# A nanobody against a Bacillota DUF4177 domain-containing protein

The target, a DUF4177 domain-containing protein from Bacillota: MYKTIVVKYSPKAKEMAARIEDVANQMEQEGFELVSCSITPSSKGILVFRQIKTPQPTEVCEHEKG

The starting nanobody, numbered sequentially rather than by an antibody scheme: DVQLVESGGGLVQAGGSLRVSCAASGRSVSTLNMGWFRQAPGKEREFVAAIVARNGRTYYADSVKGRFTISRDSAKNTVYLQMNSLKPEDTAVYYCAALIIIELGDGTIQPNPLYWGQGTQVTVSS

Here is the predicted structure of the unmutated complex.
């Protein structure tokens, strides 16, 4: 399952990075990993998250990797 | 997954008070950012209040500041919205939500709902 979070623009790059990191850490606690981060023409960040499943039945192919 | 169930809605006279509750399951409210939204007939769902899990800070929409108070009780895994000095324009379905919150540094937040409850109706009569 995917979810998207839009991050409001900050004129300071450090603040923008901190917002992205904070969102990513919050989503990690909900079982989601960050897949993509894009910037819109209006300078908003679009973060795409994927839910981390516990893939025991389908991970047989992991096999090799796992 | 997280499940959220609101309760405590009803009919109340203008100037009165009402407390709505949101019981969470699947996760502790001590680790979840939680908030309340409302949707009046014919309008978009709007932010009302939020409580940040990590620091306990609370945030409110301007239209409810000074009248509404959000709180949580970790022992009951429940979040509350105490609504005082109610007005007819507070009439809405009130939704509980688990949130991803961005604190913007200027005393405001960007709330990002992740999970929703089913809502509870609050009606304020004149």
């Amino acid at each position: 399952m995917y979810k998207t979070i839009v991050v409001k623009y900050s004129p300071k790059a450090k603040e923008m990075a901190a917002r992205i990191e904070d969102v990513a850490n919050q989503m990690e606690q909900e079982g989601f990993e960050l897949v993509s981060c894009s910037i819109t023409p209006s300078s908003k960040g679009i973060l795409v998250f994927r839910q981390i499943k516990t893939p025991q039945p389908t991970e047989v192919c992991e096999h090799e990797k796992g | 997954d997280v499940q959220l169930v609101e309760s405590g809605g009803g009919l109340v006279q203008a100037g009165g008070s009402l407390r709505v509750s949101c019981a969470a399951s699947g996760r502790s409210v001590s680790t979840l950012n939680m908030g309340w939204f409302r949707q009046a007939p014919g309008k978009e769902r709007e932010f009302v209040a939020a409580i940040v899990a990590r620091n306990g800070r609370t945030y409110y929409a301007d239209s409810v500041k000074g009248r509404f108070t959000i709180s949580r009780d970790s022992a009951k895994n429940t979040v509350y919205l105490q609504m005082n000095s109610l007005k007819p324009e507070d009439t809405a379905v009130y939704y509980c939500a688990a949130l991803i919150i961005i604190e913007l540094g200027d005393g405001t937040i960007q709330p990002n709902p992740l999970y929703w409850g089913q809502g509870t109706q609050v009606t304020v009569s004149s």

All structures and binding effects described here are predicted by computation, not measured.

## CDR3 along the target's strand and helix

The first mutant, Q110I in CDR3, is predicted to be severely damaging. In the starting design, the binder's Q110 hydrogen bonds to the backbone of the target's strand residues V6 and K8, and also rests against K8. With isoleucine there, the nanobody cannot be placed reliably on the target. A glutamine amide can both donate and accept hydrogen bonds, which suits an exposed strand edge. Isoleucine can do neither, and that probably accounts for the loss.

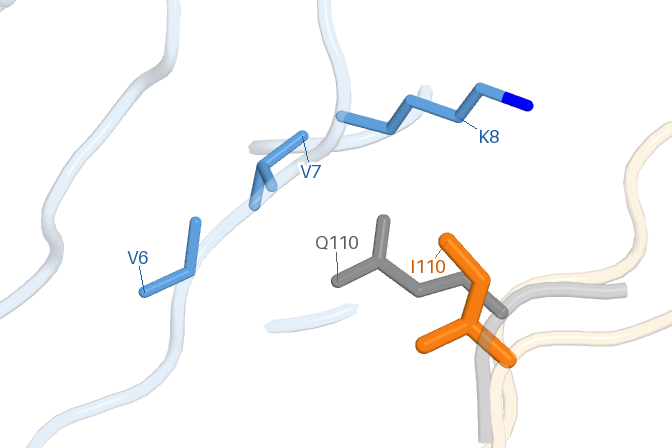
Q110I beside the target's V6, V7 and K8, with the old side chain in gray, the new one in orange and target residues in blue. Throughout, dashed lines are the polar contacts of just the one model drawn; only those that persist from model to model count as bonds in the text.

With I100S, also in CDR3, predicted binding is much weaker than for the starting design. The binder's I100 lies where the target's strand and helix meet, touching I5 on the strand and V23, Q26 and M27 on the helix. This largely nonpolar patch suits a hydrocarbon side chain. Serine is small and polar, so it would leave much of the patch uncovered, and the mutant has no dependable binding pose.

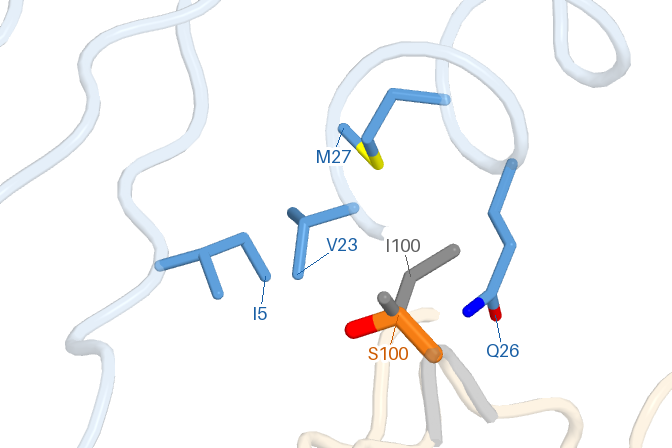
I100S laid onto the earlier design's pose, with the target's I5, V23, Q26 and M27.

I100L underperforms the starting design in silico, though less drastically. Leucine has the same size and nonpolar character as isoleucine, but branches one carbon farther from the backbone. Even this change leaves the pose uncertain, so the fit against the target's I5, V23, Q26 and M27 appears to depend on shape as well as hydrophobicity.

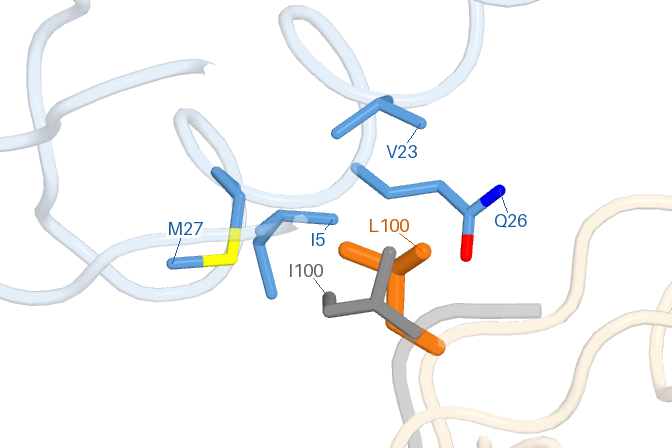
I100L with the target's I5, V23, Q26 and M27.

At the neighboring CDR3 position, L99Q gives a far poorer predicted binder. L99 only grazes the target's Q26, yet the glutamine mutant yields no trustworthy complex. So faint a contact does not explain the result. The leucine may instead support the conformation of CDR3. The starting design remains the best design so far.

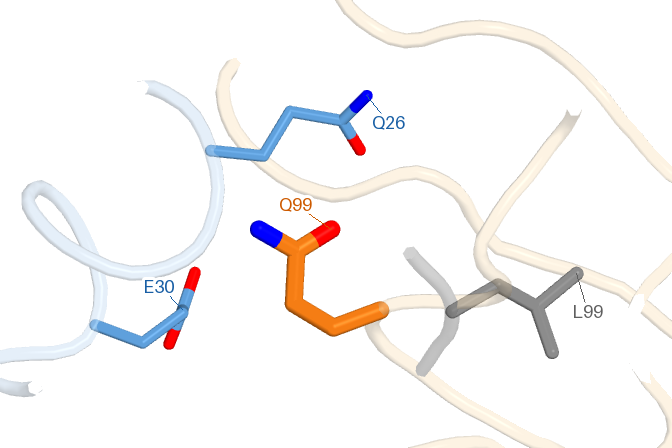
L99Q laid onto the earlier design's pose, near the target's Q26 and E30.

## CDR1 and CDR3 around the helix

The double mutant L32R+I102V is predicted to be advantageous. In CDR1, L32 hardly reaches the target's E30, near the end of the helix, whereas R32 forms a salt bridge with it. In CDR3, I102 touches the target's V7, R19 and V23, and the shorter V102 keeps only the R19 contact. Pairing a positive side chain with E30 is a plausible source of the gain, but this mutant cannot separate the two edits. Both are carried forward in the new best design so far.

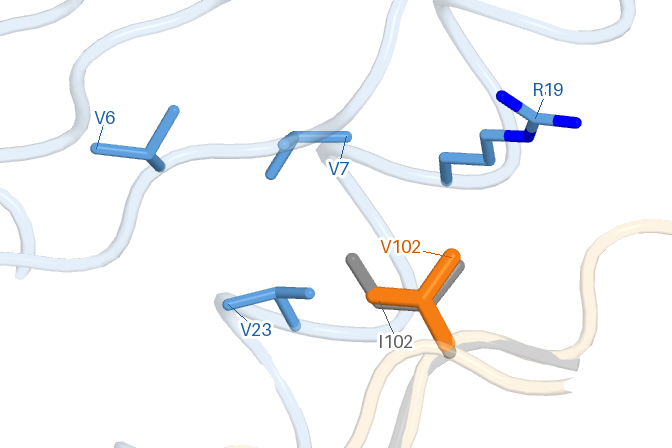
The I102V edit with the target's V6, V7, R19 and V23.

I100H+L114Y makes the modelled interaction much weaker than that of the best design so far. Before these CDR3 edits, I100 covers the patch around the target's I5 and M27, while L114 lies against K3, M27 and E30. Afterwards, the nanobody has no well-defined position on the target. Each edit replaces an aliphatic side chain with a flat ring bearing polar atoms. The earlier substitutions at position 100 make histidine a suspect, although tyrosine could also contribute.

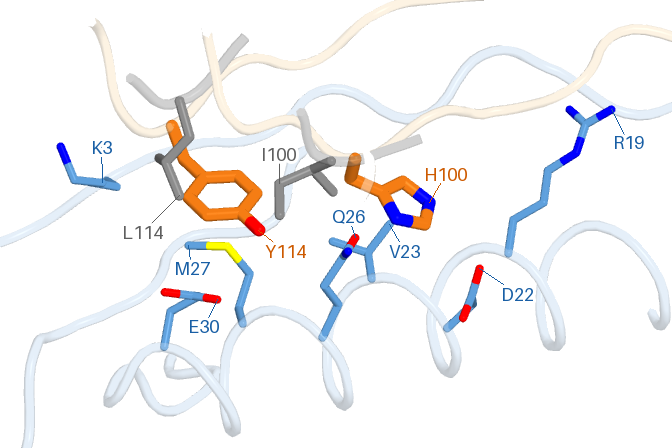
I100H+L114Y with the target's K3, R19, D22, V23, Q26, M27 and E30.

L104Y, in CDR3, is predicted to be tolerated, performing about as well as the best design so far. L104 rests against the target's K8 and uses its own backbone to hydrogen bond with R19. Y104 lies against both K8 and R19, and hydrogen bonds to the backbone of K8 in place of the bond to R19. Elsewhere, the binder's I100 loses contact with V23, and Q110 loses its hydrogen bond to the K8 backbone. The gains and losses may cancel, and the edit is not kept.

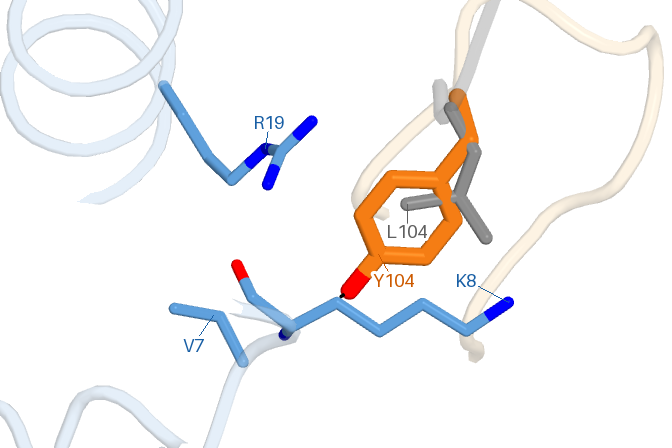
L104Y with the target's V7, K8 and R19.

## Charged and polar contacts across the interface

Predicted binding is weaker with R27N+L104R. In CDR1, R27 touches and hydrogen bonds to the target's Q29 and forms a salt bridge with E30. The shorter, neutral N27 makes no lasting contact. In CDR3, R104 brings a positive charge close to the target's K8, which is also positive, and no longer makes leucine's contacts with K8 and R19. Either the lost attraction or the added repulsion could explain the decline.

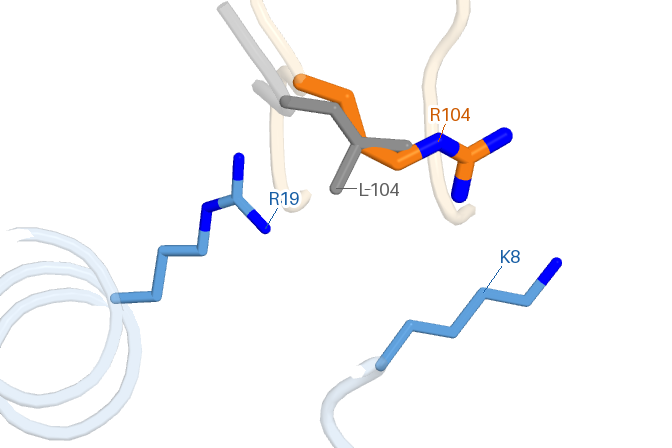
The L104R edit with the target's K8 and R19.

N33R+Q110N underperforms the best design so far by a wide margin in silico. N33, in CDR1, hydrogen bonds to the target's Q26, and Q110 to the backbone of V6 and K8. Neither interaction can be followed in the mutant, whose pose is unreliable. Arginine may be too long for the space beside Q26. Asparagine keeps glutamine's amide but is one carbon shorter, so it may fall short of the strand. The two effects cannot be told apart here.

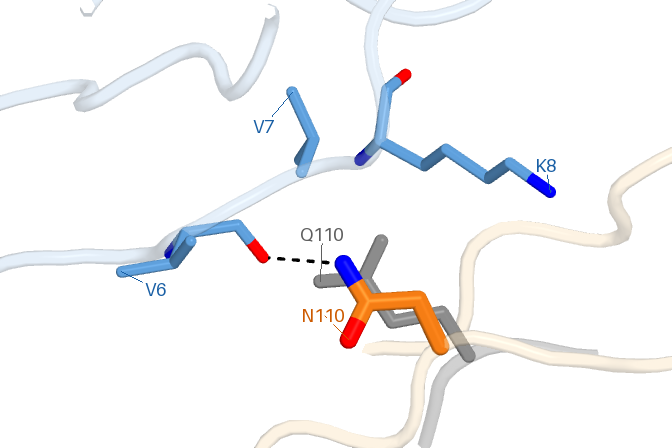
The Q110N edit with the target's V6, V7 and K8.

The mutant R32L+R54S is a poorer predicted binder than the best design so far. Returning to leucine at position 32 trades the salt bridge with the target's E30 for a glancing contact. In CDR2, R54 pairs with the target's D22, farther back along the helix, while S54 has no consistent partner. The binder thus gives up charge pairing at both acidic residues, and this mutant alone does not show which matters more.

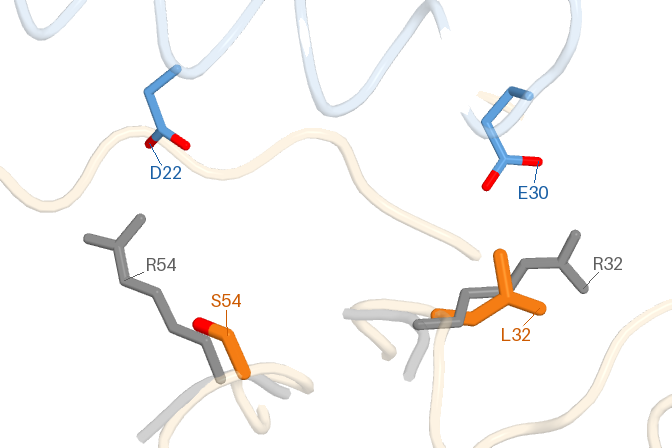
R32L+R54S with the target's D22 and E30.

## CDR3 where strand meets helix

I100R is predicted to be highly damaging. It replaces the isoleucine that contacts the target's I5, V23, Q26 and M27 with a long, charged side chain, and no convincing pose emerges. Burying a charge against a mostly nonpolar surface is costly. Taken with serine and leucine, this result suggests that the site prefers both the chemistry and the compact branching of isoleucine.

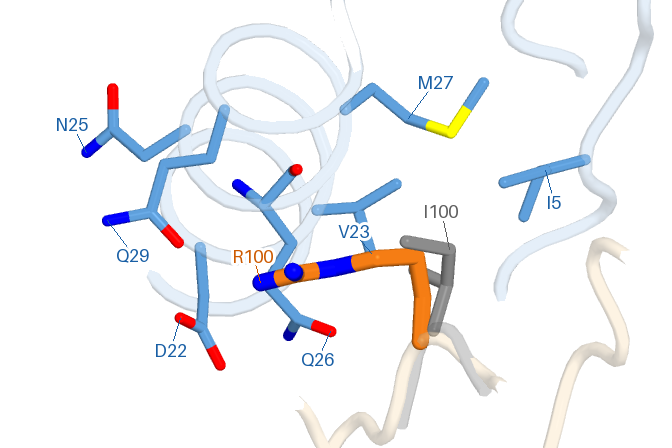
I100R laid onto the earlier design's pose, with the target's I5, D22, V23, N25, Q26, M27 and Q29.

The modelled interaction also gets far weaker with T31I+Q110L. T31, in CDR1, only brushes the target's Q29, whereas Q110 hydrogen bonds to the strand backbone at V6 and K8. The mutant's placement on the target is uncertain. Like isoleucine, leucine at position 110 has no polar group to offer the strand, so the result echoes Q110I, although an effect of T31I cannot be excluded.

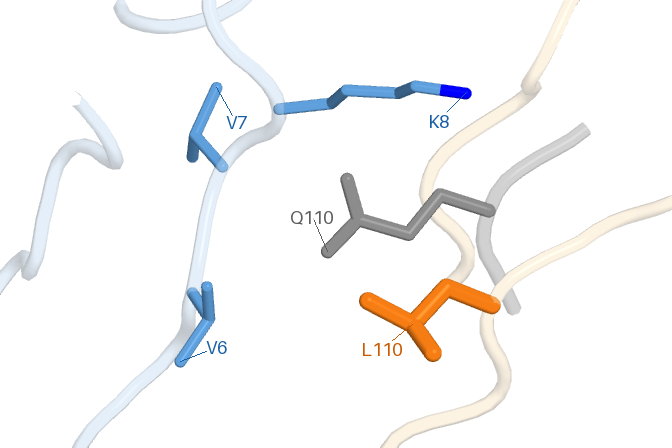
The Q110L edit with the target's V6, V7 and K8.

L114F underperforms the best design so far in silico. The binder's L114 spans the target's K3 on the strand and M27 and E30 on the helix. F114 still touches K3 and E30 but loses M27. A rigid ring may fit less well against the methionine than leucine does, so the larger hydrophobic side chain brings no advantage.

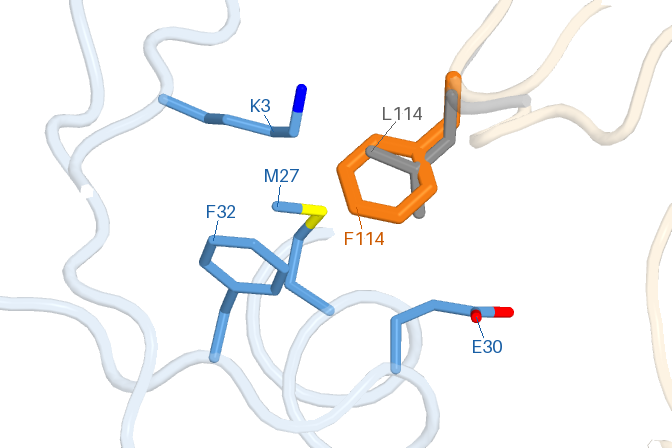
L114F with the target's K3, M27, E30 and F32.

## CDR2 and CDR3 near D22 and R19

R54S alone leaves predicted binding essentially unchanged, and the best design so far keeps its arginine. The salt bridge to the target's D22 disappears, and serine makes no stable contact in its place. A salt bridge can contribute little when water solvates the separated charges about as well, which may be the case here. This result also points to R32L as the likely cause of the decline in R32L+R54S.

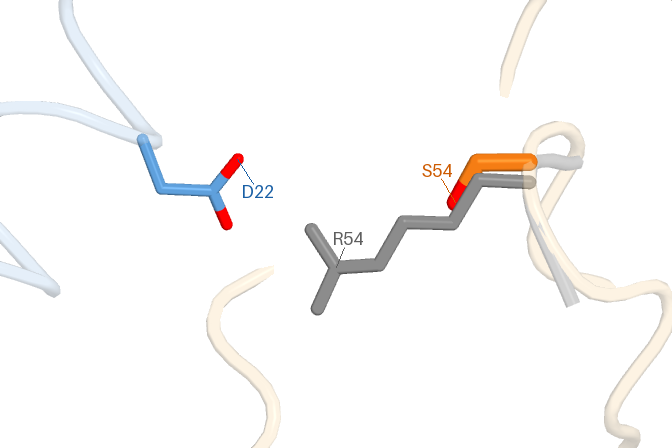
R54S with the target's D22.

R54S+L104E is predicted to be damaging relative to the best design so far. S54 again lacks the link to the target's D22. E104 keeps leucine's contact with K8 and the backbone hydrogen bond to R19, but forms no salt bridge with either, despite its opposite charge. Meanwhile, the binder's I100 loses V23 and Q110 loses its bond to the K8 backbone. Since R54S alone is neutral, L104E is probably responsible. The tolerated L104Y has those same losses, so the difference may be that glutamate adds nothing to offset them.

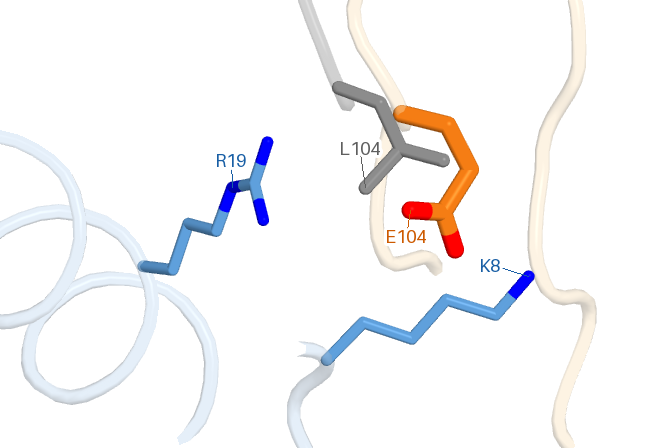
The L104E edit with the target's K8 and R19.

E103F, in CDR3, outperforms the best design so far in silico and takes its place. E103 makes only marginal contact with the target's R19. F103 lightly touches R19, D22 and Q26 along the helix, and the binder's neighboring V102 gains contact with the target's V7. The ring's own contacts seem too faint to explain the gain. It may help by settling the loop against the target, or by removing a negative charge near D22.

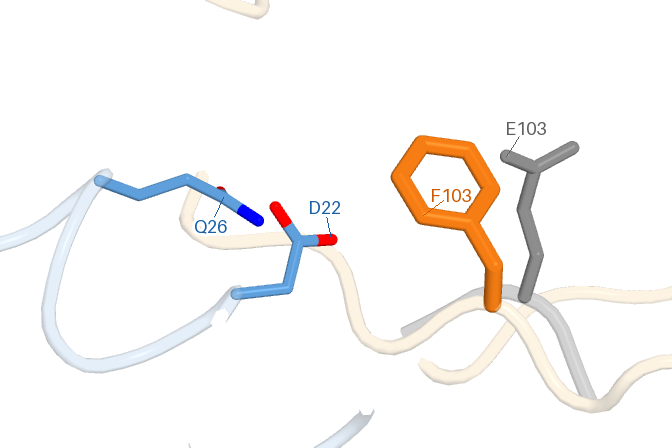
E103F with the target's D22 and Q26.

## CDR3 between K8 and R19

L104Y, now made on the design carrying F103, gives stronger predicted binding and joins the best design so far. As before, tyrosine gives up leucine's backbone bond to the target's R19, lies against both K8 and R19, and hydrogen bonds to the K8 backbone. Again I100 loses V23 and Q110 loses its bond to K8. This time, the binder's L114 also gains contact with the target's F32. That contact, or an influence of F103 on the loop, may tip the balance. An edit that is neutral in one background can be useful in another.

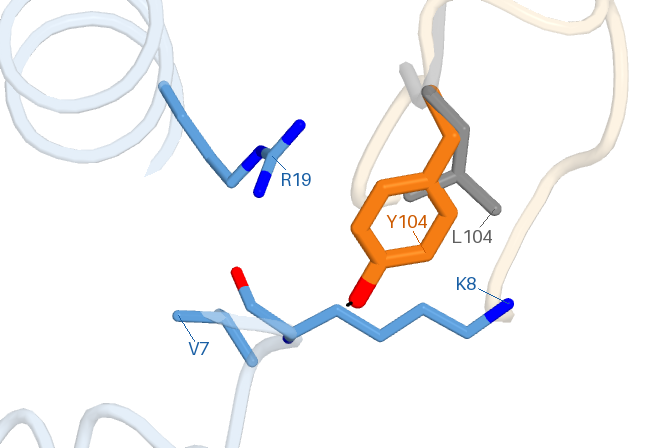
L104Y in the design carrying F103, with the target's V7, K8 and R19.

R32L+Y104D is a poorer predicted binder than the best design so far, and neither edit is kept. R32 lies against the target's E30 and forms a salt bridge with it, while L32 just skims it. D104 touches K8 and restores the backbone bond to R19, but lacks tyrosine's hydrogen bond to K8 and its broad contact with R19. The binder's Q110 also loses its bond to the V6 backbone. Both edits remove features of earlier improvements, and their separate costs are unknown.

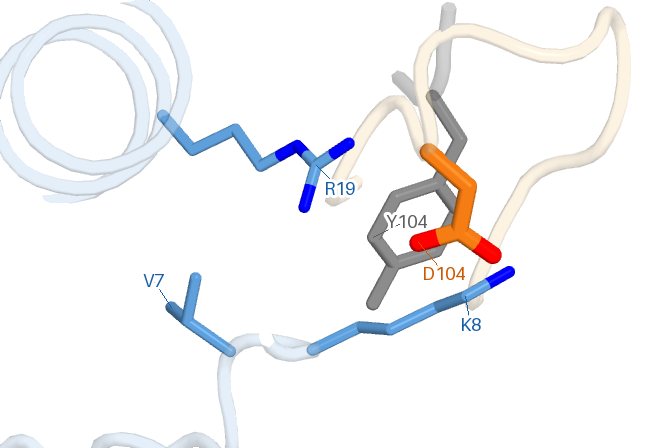
The Y104D edit with the target's V7, K8 and R19.

## The whole interface

The overall best design carries L32R+I102V+E103F+L104Y. It is a far better predicted binder than the starting nanobody, and its modelled interface is well defined.

Its sequence: DVQLVESGGGLVQAGGSLRVSCAASGRSVSTRNMGWFRQAPGKEREFVAAIVARNGRTYYADSVKGRFTISRDSAKNTVYLQMNSLKPEDTAVYYCAALIIVFYGDGTIQPNPLYWGQGTQVTVSS

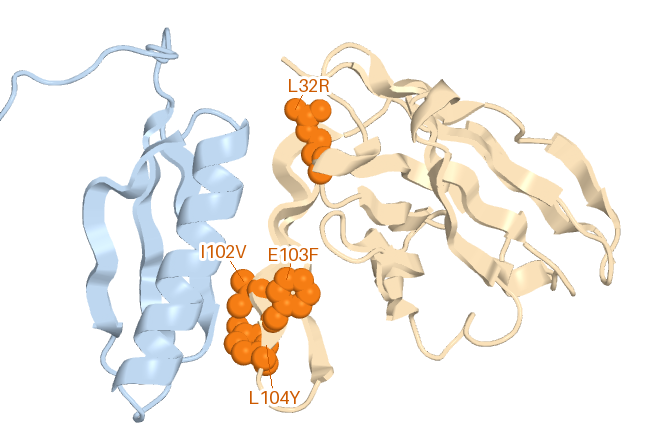
The final complex, with the target in pale blue, the binder in pale orange and the side chains that differ from the start as orange spheres.

The predictions favor a binder whose CDR3 bridges the target's strand and helix. They prefer isoleucine at binder position 100, against the target's I5, Q26 and M27, and glutamine at 110, whose amide reaches the V6 backbone. Leucine is favored over phenylalanine at 114, beside K3, E30 and F32, and over glutamine at 99 despite its minimal contact. Valine at 102 suffices to contact V7 and R19. The preferred pair at 103 and 104 is aromatic, with phenylalanine near the helix and tyrosine against K8 and R19.

Along the helix, the predictions favor positive charge facing the target's E30, supplied by the binder's R27 and R32. N33 and the backbone of I101 hydrogen bond to Q26, while the salt bridge from R54 to D22 appears dispensable. The predictions argue against polar, charged or differently branched side chains at 100, and against nonpolar ones at 110. Charge at 104 also looks unpromising, since every mutant carrying it, whether positive or negative, is predicted to bind more weakly, though each includes a second edit.